# Stepwise substitution of a minibinder against a lipocalin-like domain

The target is a lipocalin-like domain-containing protein from Fulvivirga.

Target sequence: MDSEKPNSEAEQKIKEWRLVQMSGSLKGSETTGNDMAWQETISLKPDGTFLKTRIQDNQTQKATGTYQYVNLSDGEYLELTHKVQSDLVASCTSATKELLRVDNKNRLIGTWQICDGPGLEYESAEDLH

Starting binder, the first template: SLIEEVKEILSKSLDEQAKVFEELYKKGQLYQVATAVLEYAFQSEEYDEVILEFLENLEKFLEENKPDDPEAKAMIKVIRKTKRRLRRRIRRKQ

Predicted starting complex, target first:
Amino acid sequence: MDSEKPNSEAEQKIKEWRLVQMSGSLKGSETTGNDMAWQETISLKPDGTFLKTRIQDNQTQKATGTYQYVNLSDGEYLELTHKVQSDLVASCTSATKELLRVDNKNRLIGTWQICDGPGLEYESAEDLH
Amino acid sequence: SLIEEVKEILSKSLDEQAKVFEELYKKGQLYQVATAVLEYAFQSEEYDEVILEFLENLEKFLEENKPDDPEAKAMIKVIRKTKRRLRRRIRRKQ
């Protein structure tokens, strides 16, 4: 069987987003790095699935599901559809779906703030240096 | 632009706006559009009056046509909070 492709192509197609900033409702409430309440990544795989990994209080939580890009007239969004409801669904209007804006600076910006959730900003792994 | 699309919807009669909302709902896109408009209002104060009108009409649609949908109920709560914020911001600008 020679159908197995080397991991390098899968890795070239995987897009990894890392949480780099959290914010609350108060001015100056932004935290970064180790000061953030948790650490988190969102990995987008070429098969159309995602893995969200959150590390909080020395505990690792994982969520999976599917993703799609949505083009609205103000720009591009990433929609995550979680397989099951969990605390990792960063949304207040859906038990399983969250929508993140794709910034022209290669950032994802969550939309949970519209209902008083924390502001969550992610950068691609290449931009974390 | 999102704001131009909102203005186009608002230029229609209320009955025609409701038809647009129902079509988006059936396509699974109403949540996406609503979230984008709410996010715009969170990030900018430029078109508060336009957005307020859109949200009033969207709230009415959801209340009248989707009363038993849990996602519509949750969205209505966010819309109401946002409308209060927008009304406050509009008054400050006058």
């Amino acid at each position: 069987m020679d159908s197995e492709k080397p991991n390098s192509e899968a890795e070239q197609k995987i897009k990894e987003w890392r949480l780099v900033q959290m914010s609350g409702s108060l001015k100056g409430s932004e935290t970064t790095g180790n000061d953030m309440a948790w650490q988190e990544t969102i990995s987008l795989k070429p098969d159309g699935t995602f893995l969200k990994t959150r590390i909080q209080d020395n505990q690792t939580q994982k969520a999976t599901g599917t993703y799609q890009y949505v083009n609205l007239s103000d720009g591009e969004y990433l929609e995550l559809t979680h397989k099951v409801q969990s605390d990792l669904v960063a949304s207040c209007t859906s038990a399983t779906k969250e929508l993140l804006r794709v910034d022209n600076k290669n950032r994802l910006i969550g939309t949970w703030q519209i209902c008083d959730g924390p502001g969550l900003e992610y950068e691609s792994a290449e931009d974390l240096h | 632009s999102l704001i131009e699309e909102v203005k186009e919807i608002l230029s229609k009669s209320l009955d025609e706006q409701a038809k647009v909302f129902e079509e988006l709902y059936k396509k699974g896109q109403l949540y996406q559009v609503a979230t984008a408009v709410l996010e715009y209002a969170f990030q900018s104060e430029e078109y508060d009056e336009v957005i307020l009108e859109f949200l009033e009409n969207l709230e009415k649609f959801l209340e009248e046509n989707k009363p038993d949908d849990p996602e519509a109920k949750a969205m209505i709560k966010v819309i109401r909070k946002t409308k209060r914020r927008l009304r406050r911001r509009i008054r400050r600008k006058q």

Every structure and binding outcome below is computed; no laboratory affinity measurement supports any of them.

1. The first step makes two substitutions in helix 3 of the binder, L38F and F42Y. Carrying both, the complex with the target is predicted to be less stable than the template, which stays unchanged. F38 still packs on the target's I114, and Y42 still packs on Q113. The visible losses are in helix 5, where M75 no longer packs on T93 and V78 no longer packs on C115. Perhaps the bulkier F38 disturbs this neighbouring packing, but the two substitutions cannot be separated.

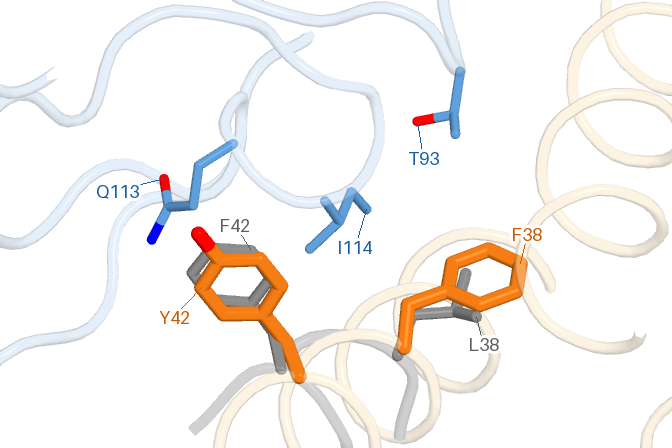
Close-up of L38F and F42Y with the target's T93, Q113 and I114; old side chains are gray, new ones orange and target residues blue. Each close-up shows one of several predicted models, with close polar atoms joined by dashes; the text goes by what most predictions agree on, which may be fewer bonds.

2. The next step pairs S1N, in the loop at the binder's start, with F42N in helix 3. It seems that this double variant binds the target less strongly than the template, by prediction, and it is set aside. The backbone of S1 hydrogen-bonds to the target's S73, whereas N1 has only marginal contact there. At position 42, packing on Q113 gives way to a side-chain hydrogen bond to the Q113 backbone. Y31 also loses its hydrogen bond to the backbone of K97. Asparagine is smaller and more polar than phenylalanine, so lost packing may contribute, though neither substitution can be blamed alone.

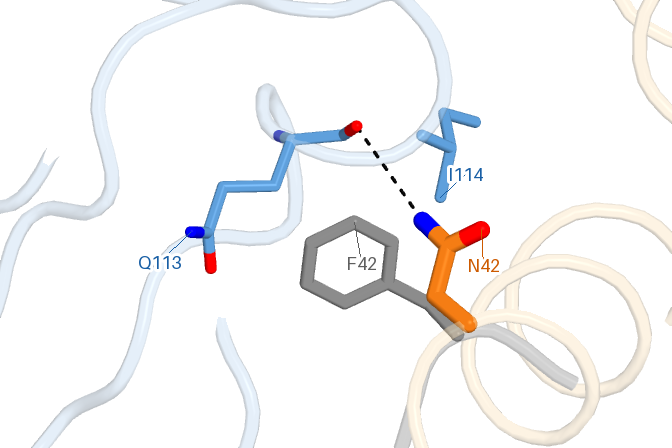
Close-up of F42N with the target's Q113 and I114.

3. E39W replaces an acidic side chain in helix 3 with a large aromatic one. The substitution is a predicted gain for binding, and W39 enters the template. E39 packs only on the target's T111; W39 packs on I109, T111 and I114. T35 gives up its own packing on T111 in the new model. The likely reason for the gain is that a broad, largely nonpolar ring suits the two isoleucines better than a charged carboxylate does.

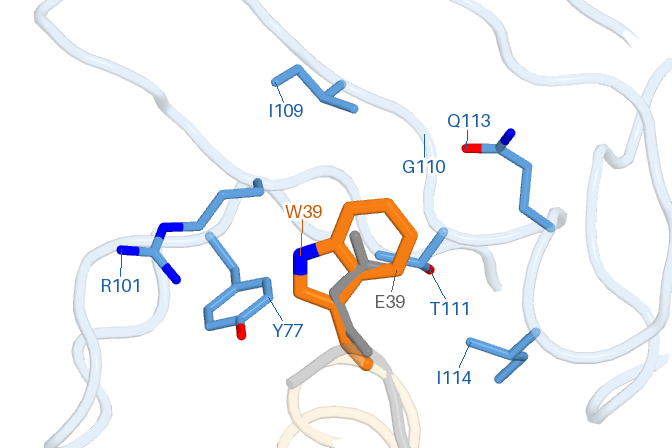
Close-up of E39W with the target's Y77, R101, I109, G110, T111, Q113 and I114.

4. This step combines E5Q in helix 1 with A36G in helix 3. I'd call the pair a clear loser for binding the target, with a large predicted drop, so the template keeps E5 and A36. E5 hydrogen-bonds to the target's S73, but Q5 hardly contacts it. A36 packs on Y77, while G36 makes only faint contact with Y77 and L72. W39 gains packing on Y77, and V78 loses C115. Glycine has no side chain beyond hydrogen, which may explain the thinner contact at Y77, but the shares of the two substitutions remain unknown.

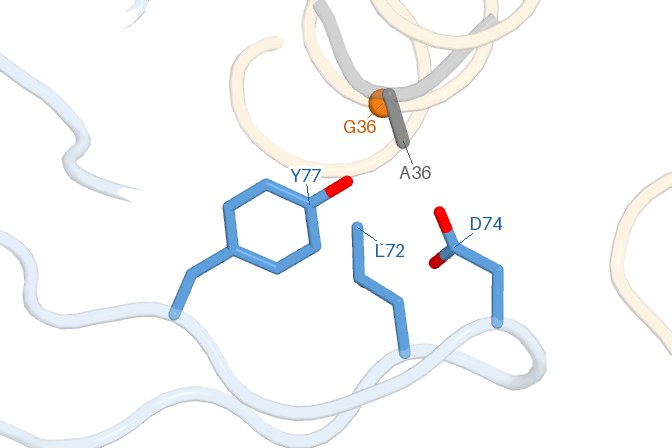
Close-up of A36G with the target's L72, D74 and Y77.

5. Y40H changes one aromatic residue for another in helix 3. Carrying it, the complex is predicted to be about as stable as the template, which is retained. Neither Y40 nor H40 has a lasting contact with the target, which probably explains the small effect. The one new contact lies elsewhere, a hydrogen bond from the backbone of S1 to the target's S73, and it brings no visible benefit.

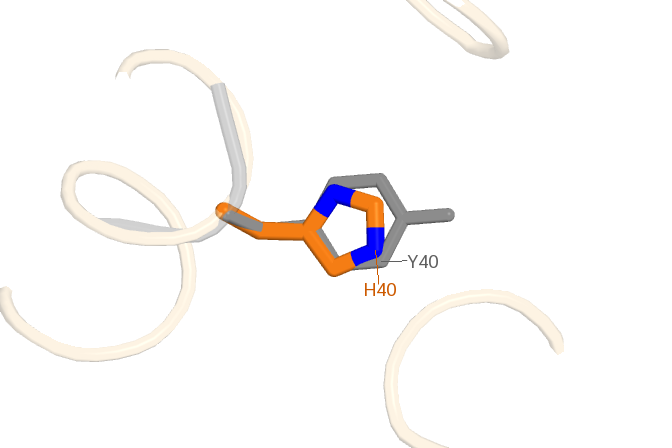
Close-up of Y40H, with no target residue close enough to be drawn.

6. Q32H exchanges an amide for an imidazole ring in helix 3. It seems that the variant binds the target more strongly than the template, according to the prediction, and H32 is carried forward beside W39. Q32 packs on the target's V70 and hydrogen-bonds to E79. H32 keeps both contacts and adds packing on L72 and E79. Histidine plausibly suits this mixed surface because its ring can pack on nonpolar side chains and still hydrogen-bond to an acid.

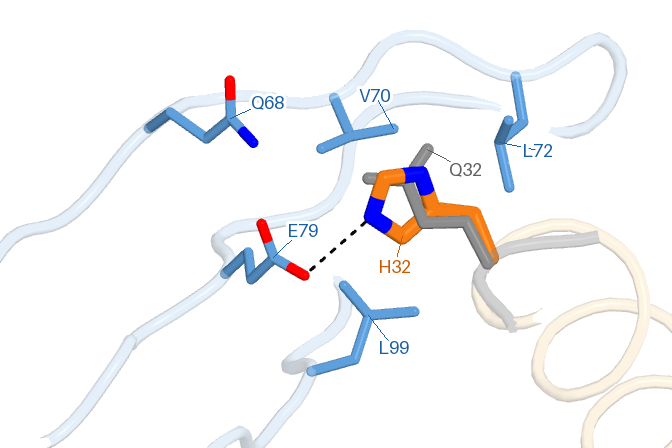
Close-up of Q32H with the target's Q68, V70, L72, E79 and L99.

7. H32F keeps a ring at the same position but removes its polar nitrogens. The substitution is a heavy predicted loss for binding, and H32 stays. F32 packs on the target's E79 and L99, but the packing on V70 and L72 and the hydrogen bond to E79 are gone. Y31 also loses its hydrogen bond to the K97 backbone. The probable difficulty is that phenylalanine places a nonpolar ring against acidic E79 without offering it a hydrogen bond.

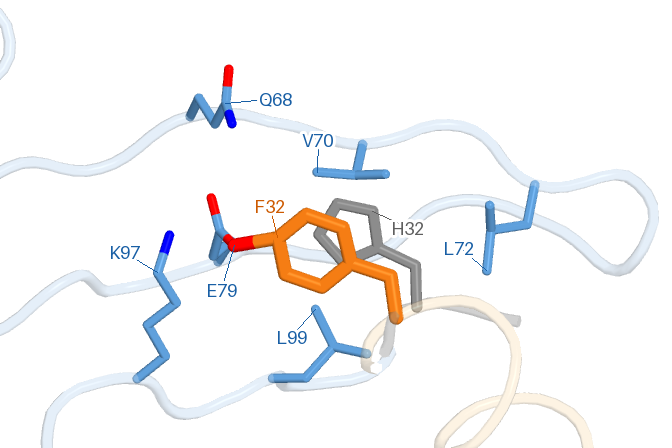
Close-up of H32F with the target's Q68, V70, L72, E79, K97 and L99.

8. A74L enlarges a small nonpolar residue in helix 5. I'd call it neutral for binding the target, as far as the prediction goes, and A74 remains in the template. A74 packs on the target's T93, and L74 reaches S94 as well. The extra contact is with a polar serine, from which a nonpolar leucine may gain little.

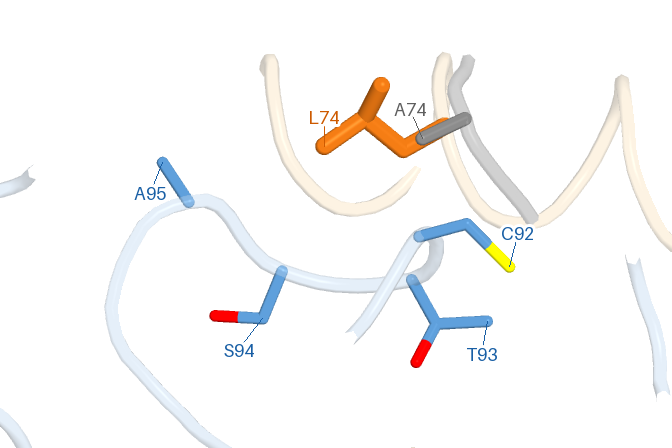
Close-up of A74L with the target's C92, T93, S94 and A95.

9. Y31P puts proline in place of tyrosine in helix 3. Carrying it, the complex is predicted to be far less stable than the template, and Y31 is kept. Y31 packs on the target's T93 and K97, and its side chain hydrogen-bonds to the K97 backbone; P31 only grazes T93. New contacts appear nearby, from H32 to L99, T35 to T93 and W39 to R101, while A36 loses Y77 and V78 loses T93. Proline has neither the aromatic ring nor the hydroxyl of tyrosine, so the new contacts seem not to compensate.

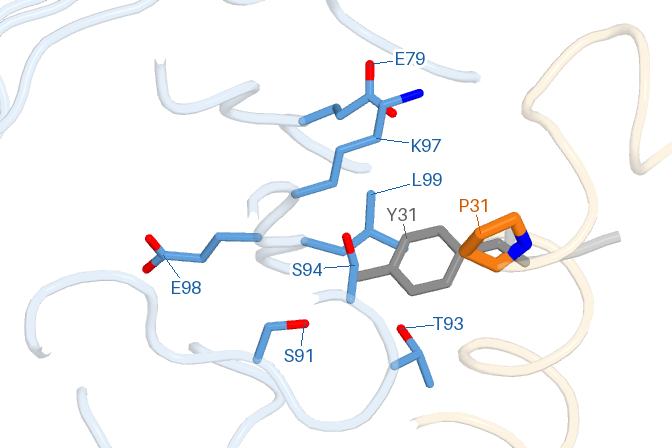
Close-up of Y31P with the target's E79, S91, T93, S94, K97, E98 and L99.

10. W39V in helix 3 is joined here by A74Y in helix 5. It seems that this variant binds the target far less strongly than the template in the model, so both original residues stay. V39 packs only on the target's T111, losing I109 and I114. Y74 packs on T93, S94 and A95, and V78 gains C92, but A36 loses Y77. Valine is much smaller than tryptophan and probably cannot cover the same surface, although A74Y may share in the loss.

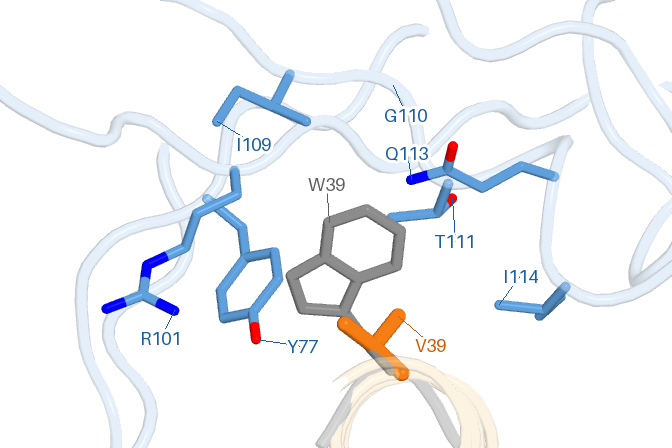
Close-up of W39V with the target's Y77, R101, I109, G110, T111, Q113 and I114.

11. M75R brings a positive charge into helix 5. The substitution is binding-neutral by prediction, and M75 is retained. M75 packs on the target's T93, a contact that nearly vanishes with R75. Y31 now packs on L99 instead of T93, and H32 no longer packs on E79. The contacts do not clearly explain why the result holds level, though the site appears tolerant.

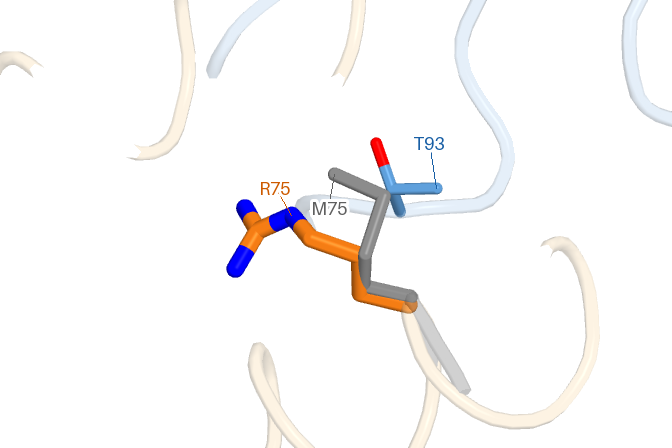
Close-up of M75R with the target's T93.

12. L2W enlarges a nonpolar residue in helix 1. I'd call it a loser for binding the target on the computed evidence, and L2 stays. The backbone of L2 hydrogen-bonds to the target's S73, and its side chain packs on D74. W2 packs on both residues, but the backbone hydrogen bond is missing. The larger side chain may be hard to fit without giving up that bond.

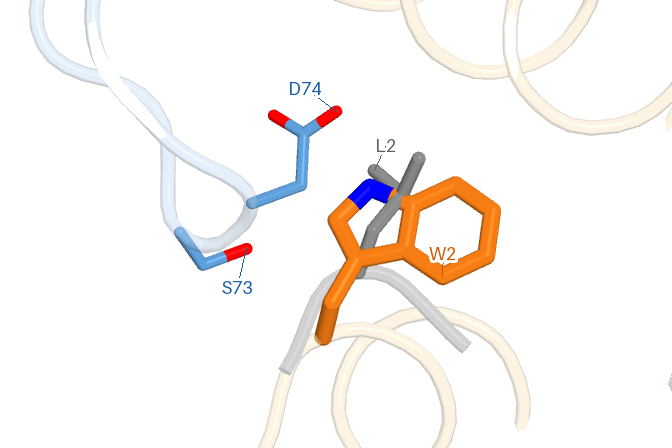
Close-up of L2W with the target's S73 and D74.

13. T82A trims a side chain in helix 5. Carrying it, the complex is predicted to be about as stable as the template, which does not change. T82 has only slight contact with the target's I114, and A82 has none that lasts. Y31 loses packing on K97, and F42 loses packing on I114. With so little contact at position 82 to begin with, a small effect is unsurprising.

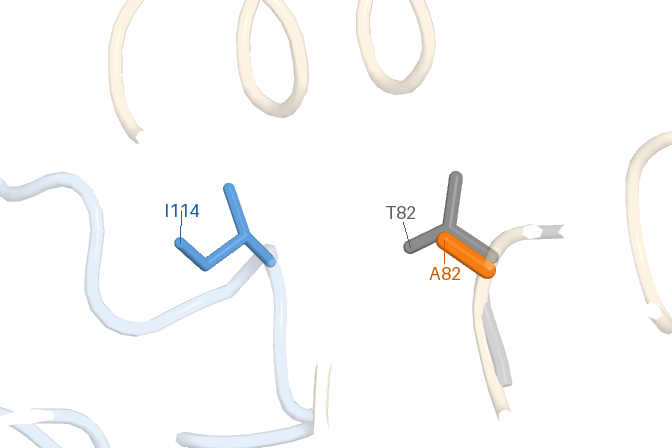
Close-up of T82A with the target's I114.

14. W39Y returns to position 39 in helix 3 with a smaller aromatic residue. It seems that the variant binds the target about as strongly as the template, again by prediction, and W39 is kept. Y39 packs on the target's T111 and I114 but not I109. F42 also loses I114, and V78 loses C115. Tyrosine's aromatic ring may preserve enough of the packing to offset these losses.

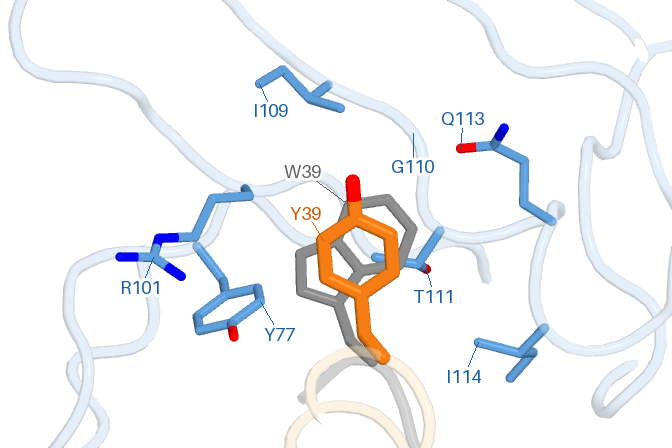
Close-up of W39Y with the target's Y77, R101, I109, G110, T111, Q113 and I114.

15. V33K places a charged side chain in helix 3. The substitution is predicted to be binding-neutral, and the template keeps V33. Valine and lysine alike have only weak contact with the target's L72, so position 33 probably matters little. Y31 loses both its packing on K97 and its hydrogen bond to the K97 backbone, without a visible penalty.

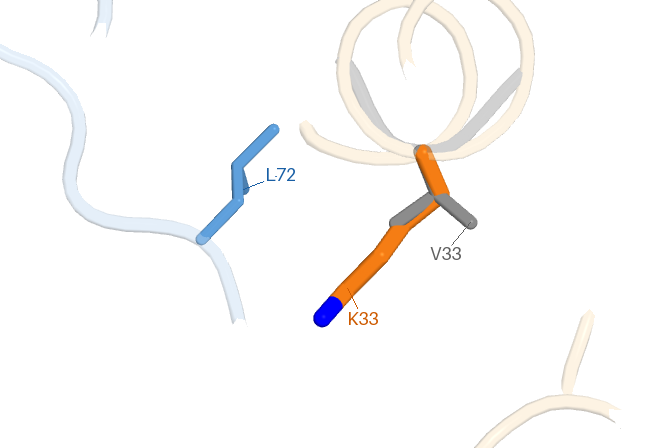
Close-up of V33K with the target's L72.

16. Y31R in helix 3 is combined with K66L in a loop. I'd call the pair a winner for binding the target, on prediction, and both substitutions join the template. R31 gives up the tyrosine's packing on T93 and its hydrogen bond to the K97 backbone. It forms a salt bridge with the target's E79 and still packs on K97, despite the like charges. V78 loses T93. Position 66 has no lasting target contact before or after. Attraction between R31 and E79 may drive the gain, but K66L is not tested alone.

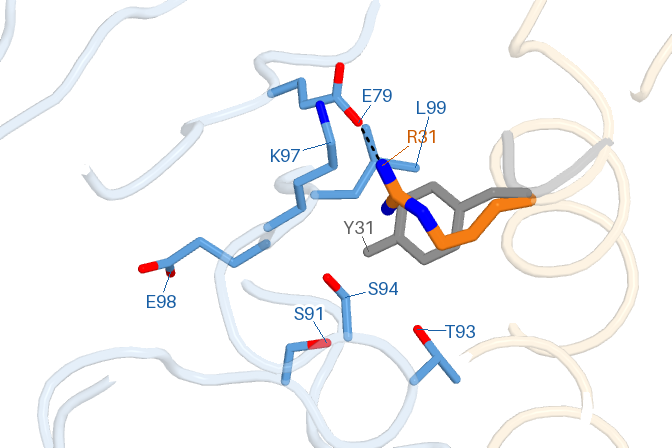
Close-up of Y31R with the target's E79, S91, T93, S94, K97, E98 and L99.

17. F42W widens an aromatic side chain in helix 3. Carrying it, the complex is predicted to be about as stable as the template, so F42 remains. Both residues pack on the target's Q113. W39 gains packing on Q113, and R85 forms a salt bridge with D116, yet no net benefit is predicted. The contacts do not show why.

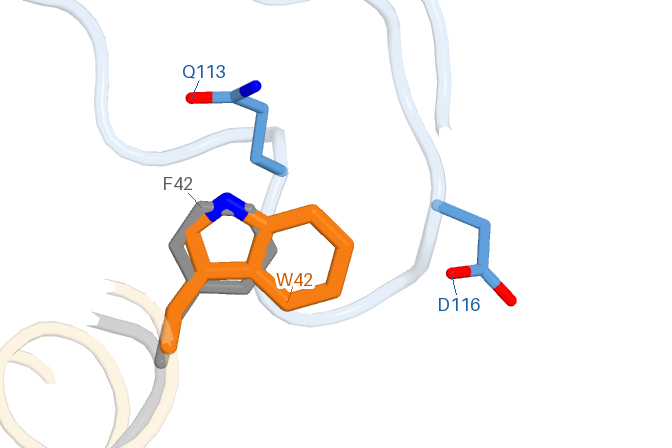
Close-up of F42W with the target's Q113 and D116.

18. E5T shortens a side chain in helix 1 and removes its charge. It seems that the variant binds the target about as strongly as the template, in prediction only, and E5 is kept. E5 packs on the target's S73 and hydrogen-bonds to it; T5 keeps the hydrogen bond but not the packing. Retaining that bond may be enough here.

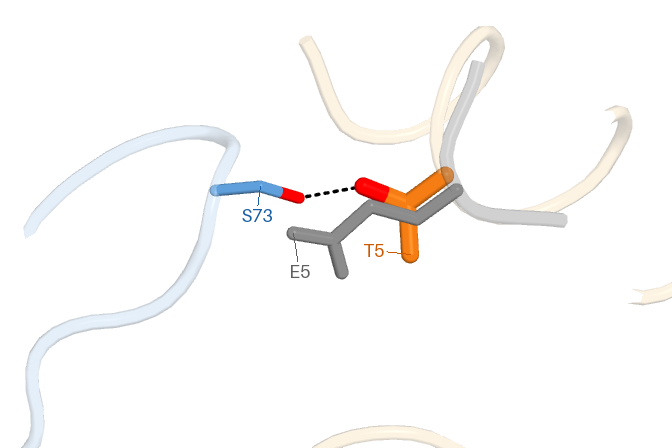
Close-up of E5T with the target's S73.

The best design overall is the template from step 16, carrying E39W, Q32H, Y31R and K66L. It is predicted to bind far more strongly than the starting binder.

Final binder: SLIEEVKEILSKSLDEQAKVFEELYKKGQLRHVATAVLWYAFQSEEYDEVILEFLENLEKFLEENLPDDPEAKAMIKVIRKTKRRLRRRIRRKQ

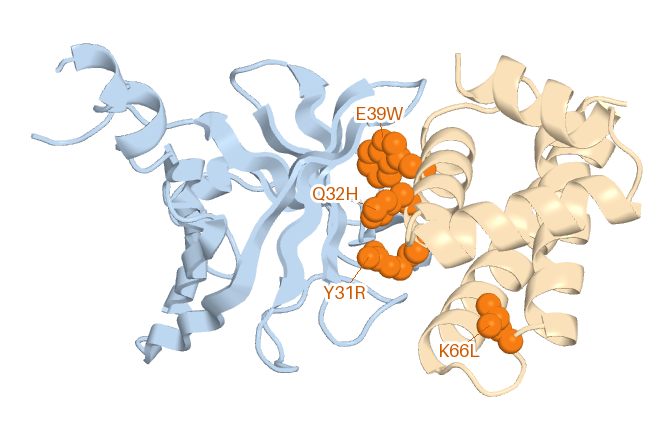
The whole final complex, with the target pale blue, the binder pale orange and the side chains that differ from the start as orange spheres.

The predictions favor a binder whose helix 3 carries the main contacts. Position 39 wants a large aromatic side chain over I109, T111 and I114: tryptophan and tyrosine perform alike, glutamate is weaker, and valine appears only in a failing pair. Position 32 needs a side chain that packs on V70 and L72 and hydrogen-bonds to E79; histidine is preferred, and phenylalanine is to be avoided. At position 31, arginine facing E79 looks favorable, with the doubt that K66L came with it, while proline is strongly disfavored. Phenylalanine or tryptophan suits position 42 beside Q113.

In helix 1, L2 is better left alone, and position 5 accepts glutamate or threonine, both of which hydrogen-bond to S73. Losing that bond together with A36, which packs on Y77, is costly, though the share of each is unknown. Positions 33, 40, 75 and 82 tolerate the single substitutions tried, as does position 74 with leucine. K81, which pairs with D116, and E71, which hydrogen-bonds to S94, are untested and are reasonably kept.